How does a binder grip a surface where greasy side chains lie among charged ones? The site on our target, a DUF1127 domain-containing protein from Rhodobacterales, is mostly helical and mixes leucines, isoleucines and a valine with acids, arginines and hydroxyl groups. Covering hydrocarbon generally pays, while taking water away from a charge has a cost.

The target sequence: MAQVINFPSATTTSGFGHGLFSAIARAVADYRLFLRTLTELRALNDRELRDLGISRYSIREIAYDSVYGR

Our starting binder, a 113-residue nanobody: DVQLVESGGGLVQPGGSLRLSCAASESSFRPIILAWYRQGPGEQRELVAVIILEGTEKYADSVKGRFTISRDNAKNMVYLLMSNLRPEDTAVYYCNRVDGGPWGQGTQVTVSS

Co-folded model of the target and the binder:
């Protein structure tokens, strides 16, 4: 019985390609979430930022850590 | 526009605790940043806490260590657990998104002996 199975190339390529596509899609989704978070934090006025002890100059870092630092 | 509804306020003694709740009028409403504000008698509304996504929390210095904001995405709810309450925490508390939106009626918290 010939068990010529093309599993190494097709499986590896398919698994690798799917995993890479999923990783890219996740990275794009995270970046879009970061941009939205940045936009919403920037909607805070100077008084609101002061109330929270947040510098307007740290908003990008806060948004980045909220999305990527988990 | 989506309306956020506050509840859980009441009269408490100094040192007491309350948990405020915030519910969206639409179950699909999922803003990135939700905030608790408060407005005391004759005062401007001030921001006391925010939650970013499901984890990052920021607090006003006046409430740090006493208040905890939290979010339950399954129930689409945001909470403010207030502990060790003081008379100066007396205010109407509002929940809103930080980039604007209609204000709800708020929930009154009164801390008095």
């Amino acid at each position: 019985m010939a068990q010529v199975i093309n599993f190494p190339s097709a499986t590896t390529t398919s698994g690798f390609g799917h995993g890479l596509f999923s990783a890219i899609a996740r990275a794009v989704a995270d970046y879009r979430l970061f941009l939205r978070t940045l936009t919403e934090l920037r909607a805070l006025n100077d008084r609101e930022l002061r109330d929270l002890g947040i510098s307007r100059y740290s908003i990008r870092e806060i948004a980045y850590d909220s999305v990527y630092g988990r | 526009d989506v309306q956020l509804v506050e509840s859980g306020g009441g009269l408490v003694q100094p040192g007491g605790s309350l948990r405020l709740s915030c519910a969206a009028s639409e179950s699909s409403f999922r803003p990135i940043i939700l905030a608790w504000y408060r407005q005391g008698p004759g005062e401007q509304r001030e921001l006391v806490a925010v939650i970013i996504l499901e984890g990052t929390e920021k607090y006003a210095d006046s409430v740090k260590g006493r208040f905890t904001i939290s979010r339950d995405n399954a129930k689409n709810m945001v909470y403010l657990l207030m502990s060790n309450l003081r008379p100066e925490d007396t205010a109407v508390y509002y929940c809103n998104r930080v980039d604007g939106g209609p204000w709800g009626q708020g929930t009154q918290v009164t801390v008095s002996s």

Numbering runs sequentially along each chain, not by an antibody scheme. Every mutation is in the binder, whose three variable loops, CDR1 to CDR3, sit on a supporting framework. All structures and outcomes here are computed, and nothing is measured.

We begin in CDR1 with isoleucine 32 to leucine. Ile32 rests against the target's Leu33, Arg36, Thr37 and Glu40. Would this mutant outcompete the starting design?

Result: Yes, it is predicted to, and it becomes the working design. Leu32 keeps those contacts except for Thr37. Moving the branch away from the backbone may ease the fit, though the contacts alone do not explain the gain.

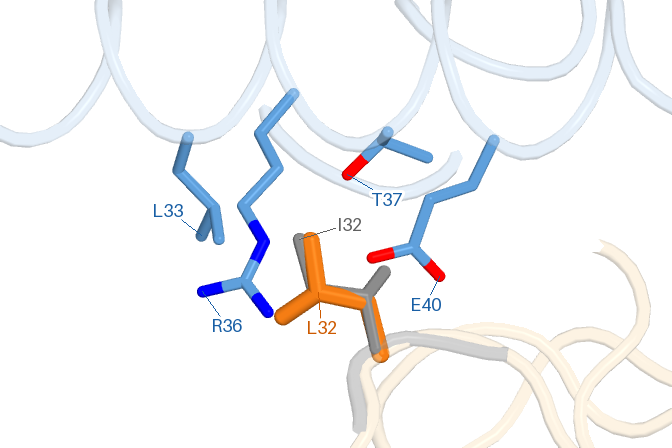
Isoleucine 32 to leucine, with the old side chain gray, the new one orange, and target Leu33, Arg36, Thr37 and Glu40 blue. Only one of the repeated predictions is pictured each time, with dashes for its possible hydrogen bonds; the discussion ignores those that don't recur across predictions.

In CDR2, Ile52 touches the target's Leu41 and Ser66. How would you rate isoleucine 52 to histidine as a change to binding?

Result: Very harmful, by the prediction. The binder no longer has a reliable placement on the target. A flat, polar ring is probably a poor substitute for branched hydrocarbon beside the target's Leu41.

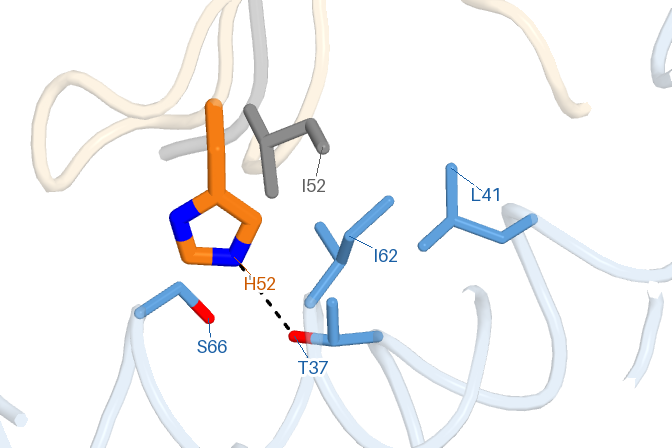
Isoleucine 52 to histidine, with target Thr37, Leu41, Ile62 and Ser66.

Asp99, in CDR3, holds its negative charge near that of the target's Glu40. If we change aspartate 99 to phenylalanine, is the mutant going to bind worse?

Result: No, predicted binding is about equal, so Asp99 stays. Phe99 lies against the target's Glu40 and Ala43, and the binder's Tyr37 gains a hydrogen bond to target Glu48. Removing a like charge and adding contacts need not bring a net gain.

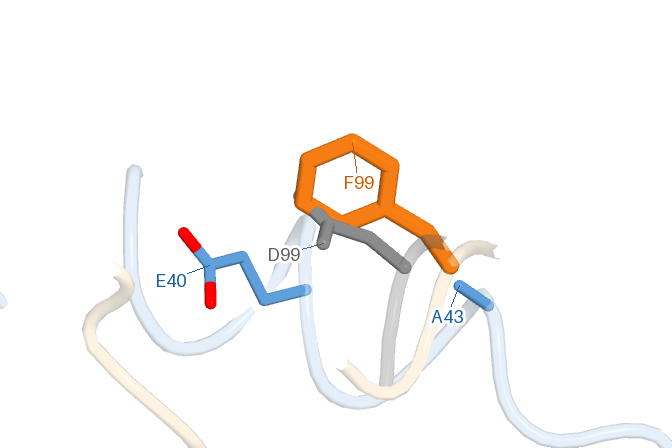
Aspartate 99 to phenylalanine, beside target Glu40 and Ala43.

Ile33, in CDR1, presses against the target's Glu40 and Leu41, with a backbone hydrogen bond to that glutamate. Does isoleucine 33 to proline weaken the interaction?

Result: Yes, the modelled interaction weakens greatly, and no convincing bound arrangement emerges. Proline lacks an amide hydrogen and restricts the backbone, so it may break the hydrogen bond or bend the loop.

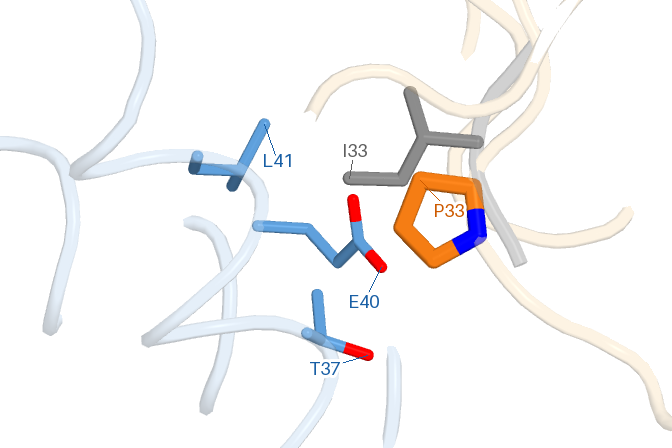
Isoleucine 33 to proline, with target Thr37, Glu40 and Leu41.

Thr56, in CDR2, hydrogen-bonds to the target's Ser66. Is complex formation favoured or disfavoured by threonine 56 to arginine?

Result: Disfavoured, as computed. Arg56 loses the bond and only grazes the target's Ile62, Asp65 and Ser66. A short hydroxyl side chain seems to suit this spot better than a long cation, even with an acid nearby.

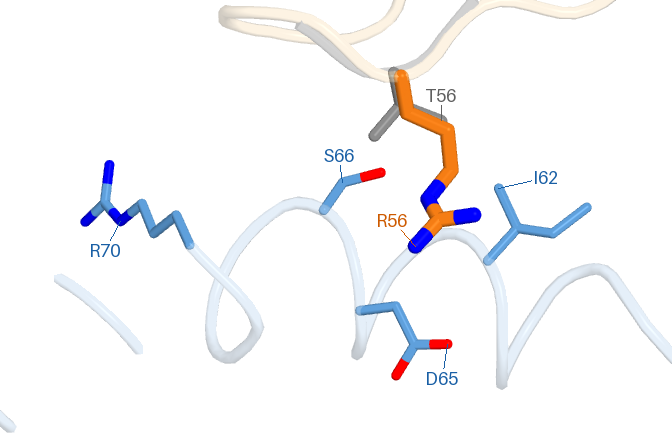
Threonine 56 to arginine, with target Ile62, Asp65, Ser66 and Arg70.

Now take isoleucine 33 to tyrosine together with aspartate 99 to glutamate. Ile33 contacts the target's Glu40 and Leu41, and Asp99 sits near the same glutamate. In your view, is this a gain or a loss for binding?

Result: A large predicted loss, leaving the binder's position uncertain. Tyrosine may be too bulky, and glutamate retains the negative charge, but we cannot separate their effects.

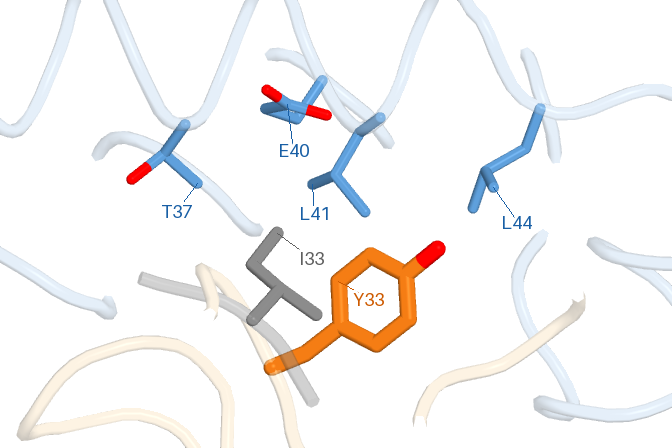
Isoleucine 33 to tyrosine, with target Thr37, Glu40, Leu41 and Leu44.

Leu53, in CDR2, nestles against the target's Leu33, Ser66 and Val67. Would the leucine 53 to proline mutant outcompete the working design?

Result: No, it is expected to lose badly. Pro53 touches target Leu33 and Thr37 and makes a backbone hydrogen bond to Ser66, while binder Glu54 gains a salt bridge to target Arg70. However, the Val67 contact goes, and the binder's Gln44, Ile52 and Thr56 lose interactions with target Arg47, Leu41 and Ser66, respectively. Such scattered losses suggest that proline shifts how the binder sits.

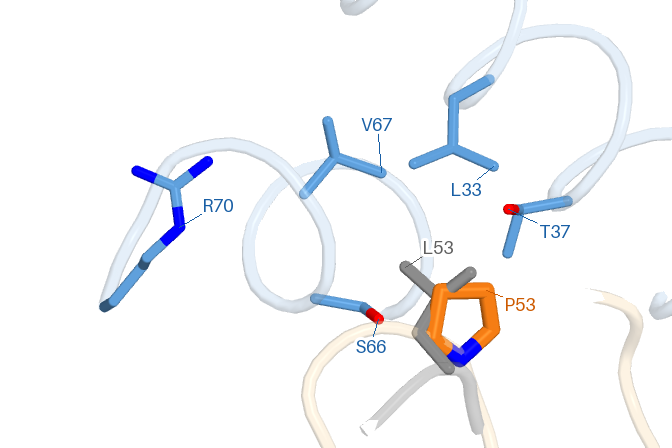
Leucine 53 to proline, with target Leu33, Thr37, Ser66, Val67 and Arg70.

Further along CDR2, Lys58 lies against the target's Ile54 and Ile62. How does lysine 58 to leucine rate as a change to binding?

Result: Beneficial, the prediction says, and Leu58 joins the working design. It contacts the target's Leu52 instead. All three of these target residues are hydrophobic, so an uncharged side chain is probably cheaper to bury here.

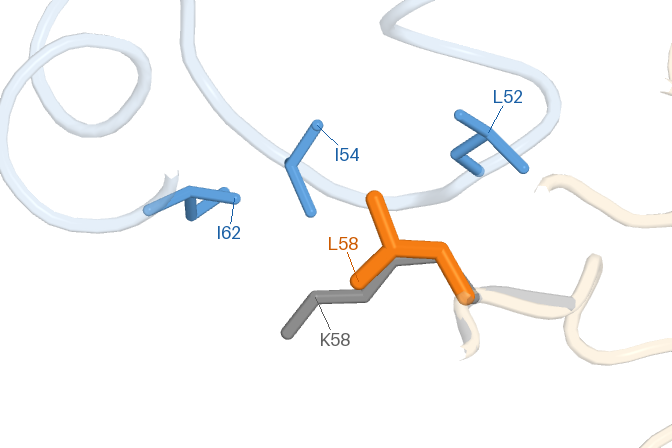
Lysine 58 to leucine, with target Leu52, Ile54 and Ile62.

Back in CDR1, Leu32 touches the target's Leu33, Arg36 and Glu40. Is the leucine 32 to tryptophan mutant going to bind worse?

Result: Yes, its computed binding is worse. Trp32 keeps these neighbours and adds both packing and a hydrogen bond with the target's Thr37. The contacts do not explain the decline, although the large ring may fit only with strain.

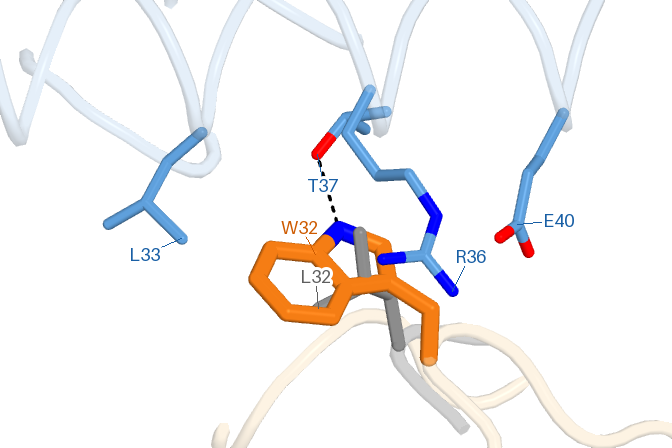
Leucine 32 to tryptophan, with target Leu33, Arg36, Thr37 and Glu40.

Tyr59, in CDR2, just brushes the target's Leu52. Does tyrosine 59 to phenylalanine weaken the interaction?

Result: No, the predicted interaction is essentially unaffected, and we keep tyrosine. Phe59 makes the same glancing contact, while binder Asp99 settles against target Glu40. The hydroxyl appears to contribute little.

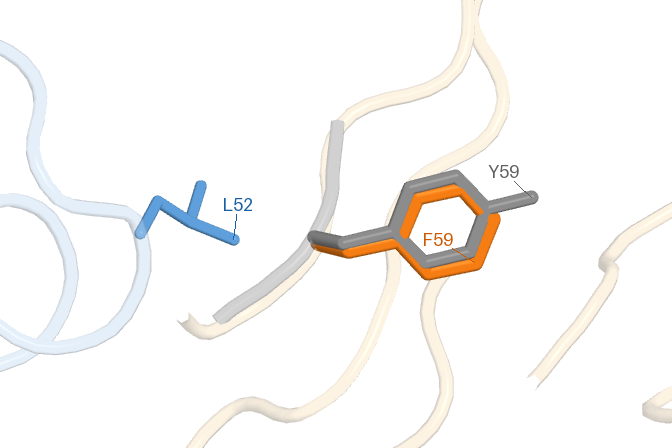
Tyrosine 59 to phenylalanine, beside target Leu52.

Leu58 leans on the target's Leu52. Does leucine 58 to arginine favour or disfavour the complex?

Result: The modelled complex is strongly disfavoured. Arg58 meets target Ile54 instead, and binder Ile52 loses contact with target Ser66. As with lysine, the likely difficulty is a long, charged side chain on a hydrophobic patch.

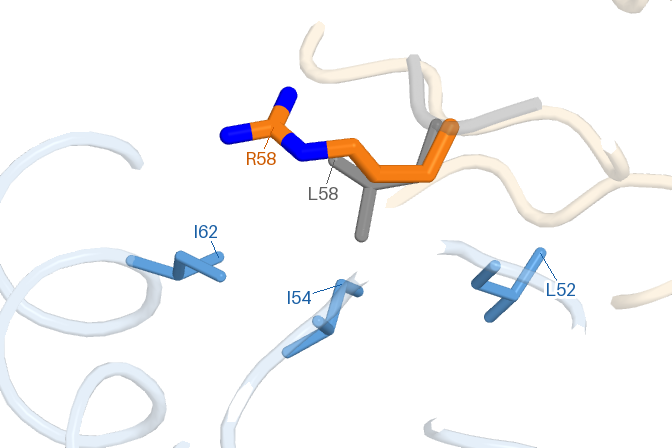
Leucine 58 to arginine, with target Leu52, Ile54 and Ile62.

Phe29, in CDR1, has no consistent contact with the target. Would you call phenylalanine 29 to methionine a gain or a loss?

Result: A wash for predicted binding, so Phe29 remains. Methionine finds no lasting partner either, which is presumably why the exchange matters so little.

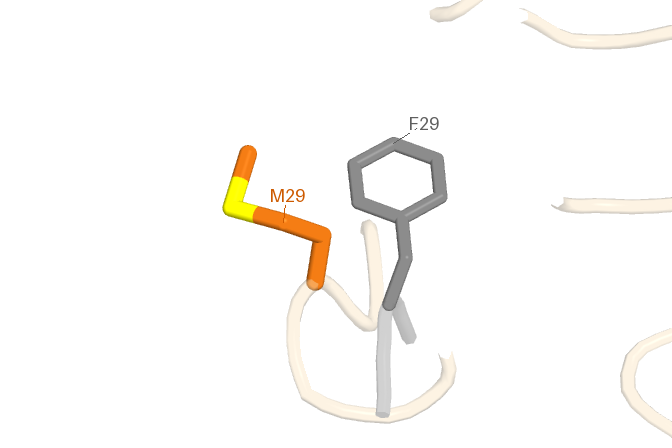
Phenylalanine 29 to methionine, with no target residue near enough to draw.

Consider Leu58 again, against the target's Leu52. Would the leucine 58 to valine mutant outcompete the working design?

Result: Plausibly not; they are predicted to be evenly matched, and leucine stays. Val58 still reaches target Leu52, suggesting that either modest aliphatic side chain serves.

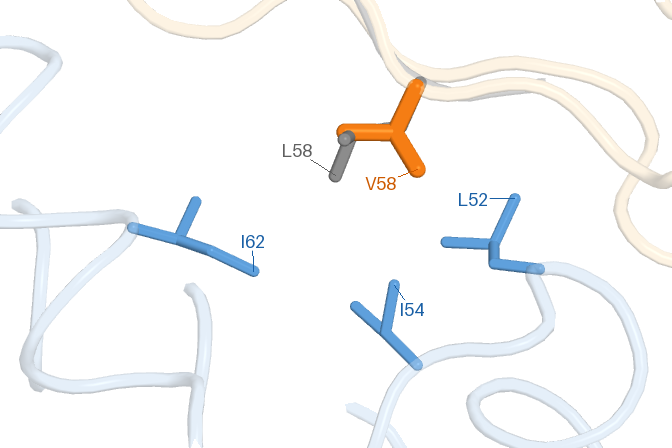
Leucine 58 to valine, with target Leu52, Ile54 and Ile62.

Next door, Tyr59 skims the target's Leu52. What rating would you give tyrosine 59 to methionine?

Result: Neutral, as computed, and the working design is unchanged. Met59 touches that leucine just as lightly, while binder Leu58 picks up target Ile62. The aromatic ring seems dispensable for this interface.

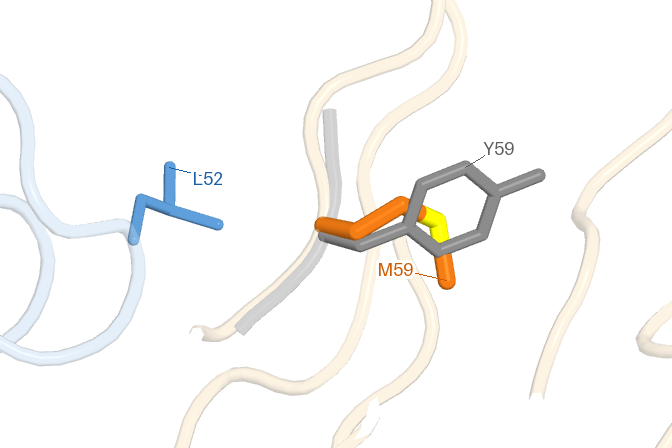
Tyrosine 59 to methionine, beside target Leu52.

We now pair isoleucine 33 to leucine with leucine 58 to tryptophan. Ile33 engages the target's Glu40 and Leu41, and Leu58 its Leu52. Will this mutant bind worse?

Result: Yes, far worse in the prediction, with no trustworthy bound structure. Position 33 may need a branch close to the backbone, or tryptophan may crowd its patch. Neither mutation is tested alone, so the cause stays open.

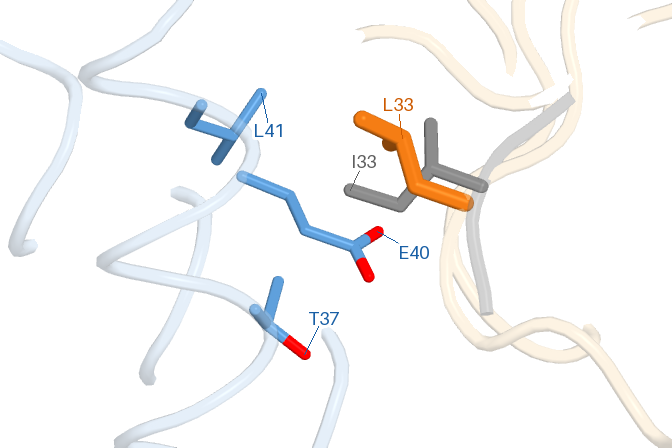
Isoleucine 33 to leucine, with target Thr37, Glu40 and Leu41.

Leu32 contacts the target's Leu33, Arg36 and Glu40, and Leu53 its Leu33, Ser66 and Val67. Do leucine 32 to glutamine and leucine 53 to serine together weaken the interaction?

Result: Yes, they are expected to weaken it. Gln32 keeps its neighbours and adds a backbone hydrogen bond to target Glu40, but Ser53 makes no stable contact, and binder Thr56 loses its bond to target Ser66. Lost packing in CDR2 is a plausible cause, though the pair cannot establish it.

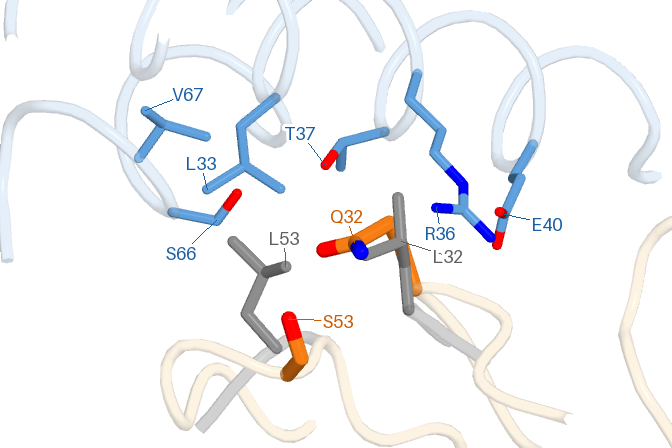
Leucine 32 to glutamine and leucine 53 to serine, with target Leu33, Arg36, Thr37, Glu40, Ser66 and Val67.

Take isoleucine 33 to valine with aspartate 99 to glycine. Ile33 touches the target's Glu40 and Leu41, and Asp99 puts a like charge beside that glutamate. Is complex formation favoured or disfavoured?

Result: Favoured, by the prediction, and both mutations enter the working design. Val33 preserves the packing and backbone hydrogen bond, while Gly99 only grazes target Ala43. Binder Leu32 gains contact with target Thr37 and a backbone hydrogen bond to Glu40, and binder Tyr37 meets target Glu48. Less bulk and less repulsion may let the surfaces settle together, but neither mutation can claim the credit alone.

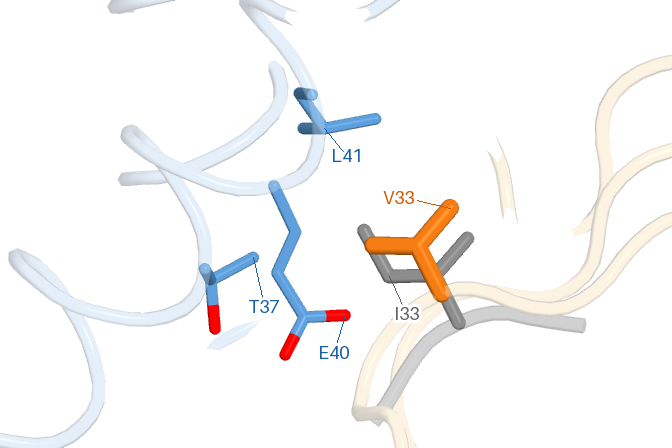
Isoleucine 33 to valine, with target Thr37, Glu40 and Leu41.

Arg30, in CDR1, brushes the target's Arg36, while Gly55, in CDR2, has no regular partner. Is arginine 30 to serine with glycine 55 to serine a gain or a loss, would you say?

Result: Seemingly neither; computed binding is about the same, and the pair is not kept. Ser30 makes no lasting contact, and Ser55 hydrogen-bonds to the backbone of target Ser66. That bond may merely replace one to water.

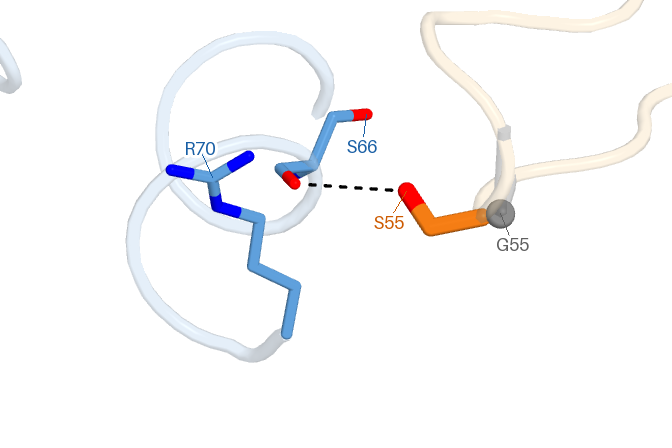
Glycine 55 to serine, with target Ser66 and Arg70.

The best design overall therefore carries isoleucine 32 to leucine, isoleucine 33 to valine, lysine 58 to leucine and aspartate 99 to glycine. It is predicted to bind far better than the start, with a confidently modelled interface.

Its sequence: DVQLVESGGGLVQPGGSLRLSCAASESSFRPLVLAWYRQGPGEQRELVAVIILEGTELYADSVKGRFTISRDNAKNMVYLLMSNLRPEDTAVYYCNRVGGGPWGQGTQVTVSS

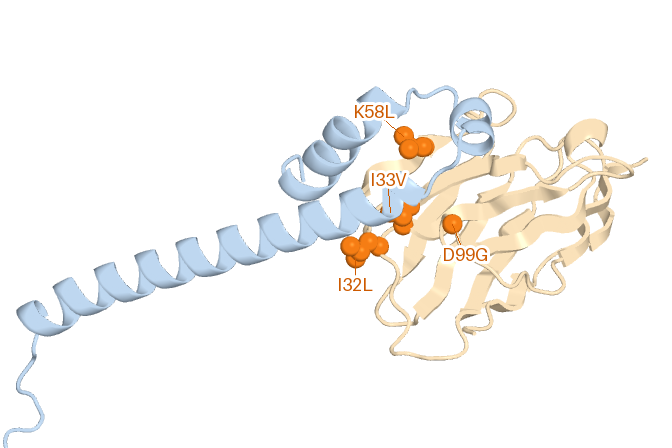
The whole final complex, with the target pale blue, the binder pale orange and the side chains that differ from the start as orange spheres.

So what does this target want from a binder? The predictions favour modest aliphatic side chains at the main contacts. In CDR1, that means leucine at 32, along the target helix from Leu33 to Glu40, and valine or isoleucine at 33, against target Leu41 and with a backbone hydrogen bond to Glu40. The best combination pairs that valine with glycine at 99.

In CDR2, they favour isoleucine at 52 against target Leu41, leucine at 53 against target Leu33 and Val67, threonine at 56 bonding to target Ser66, and leucine or valine at 58 against target Leu52. Positions 29 and 59 tolerate the substitutions tried.

Other binder residues support the modelled interface, though their alternatives are untested. In the framework, Tyr37 and Gln44 hydrogen-bond to target Glu48 and Arg47, respectively. The binder's Leu47 and Val50 cover target Leu52, and its Val98 meets target Ala43 and Leu44.

The predictions argue against proline at binder positions 33 and 53, histidine at 52, tryptophan at 32, and positive charge at 56 or 58. Tyrosine or leucine at 33 and serine at 53 are suspect, but appear only in double mutants. On this surface, an extra contact or hydrogen bond seems to count for less than a side chain of suitable size and polarity.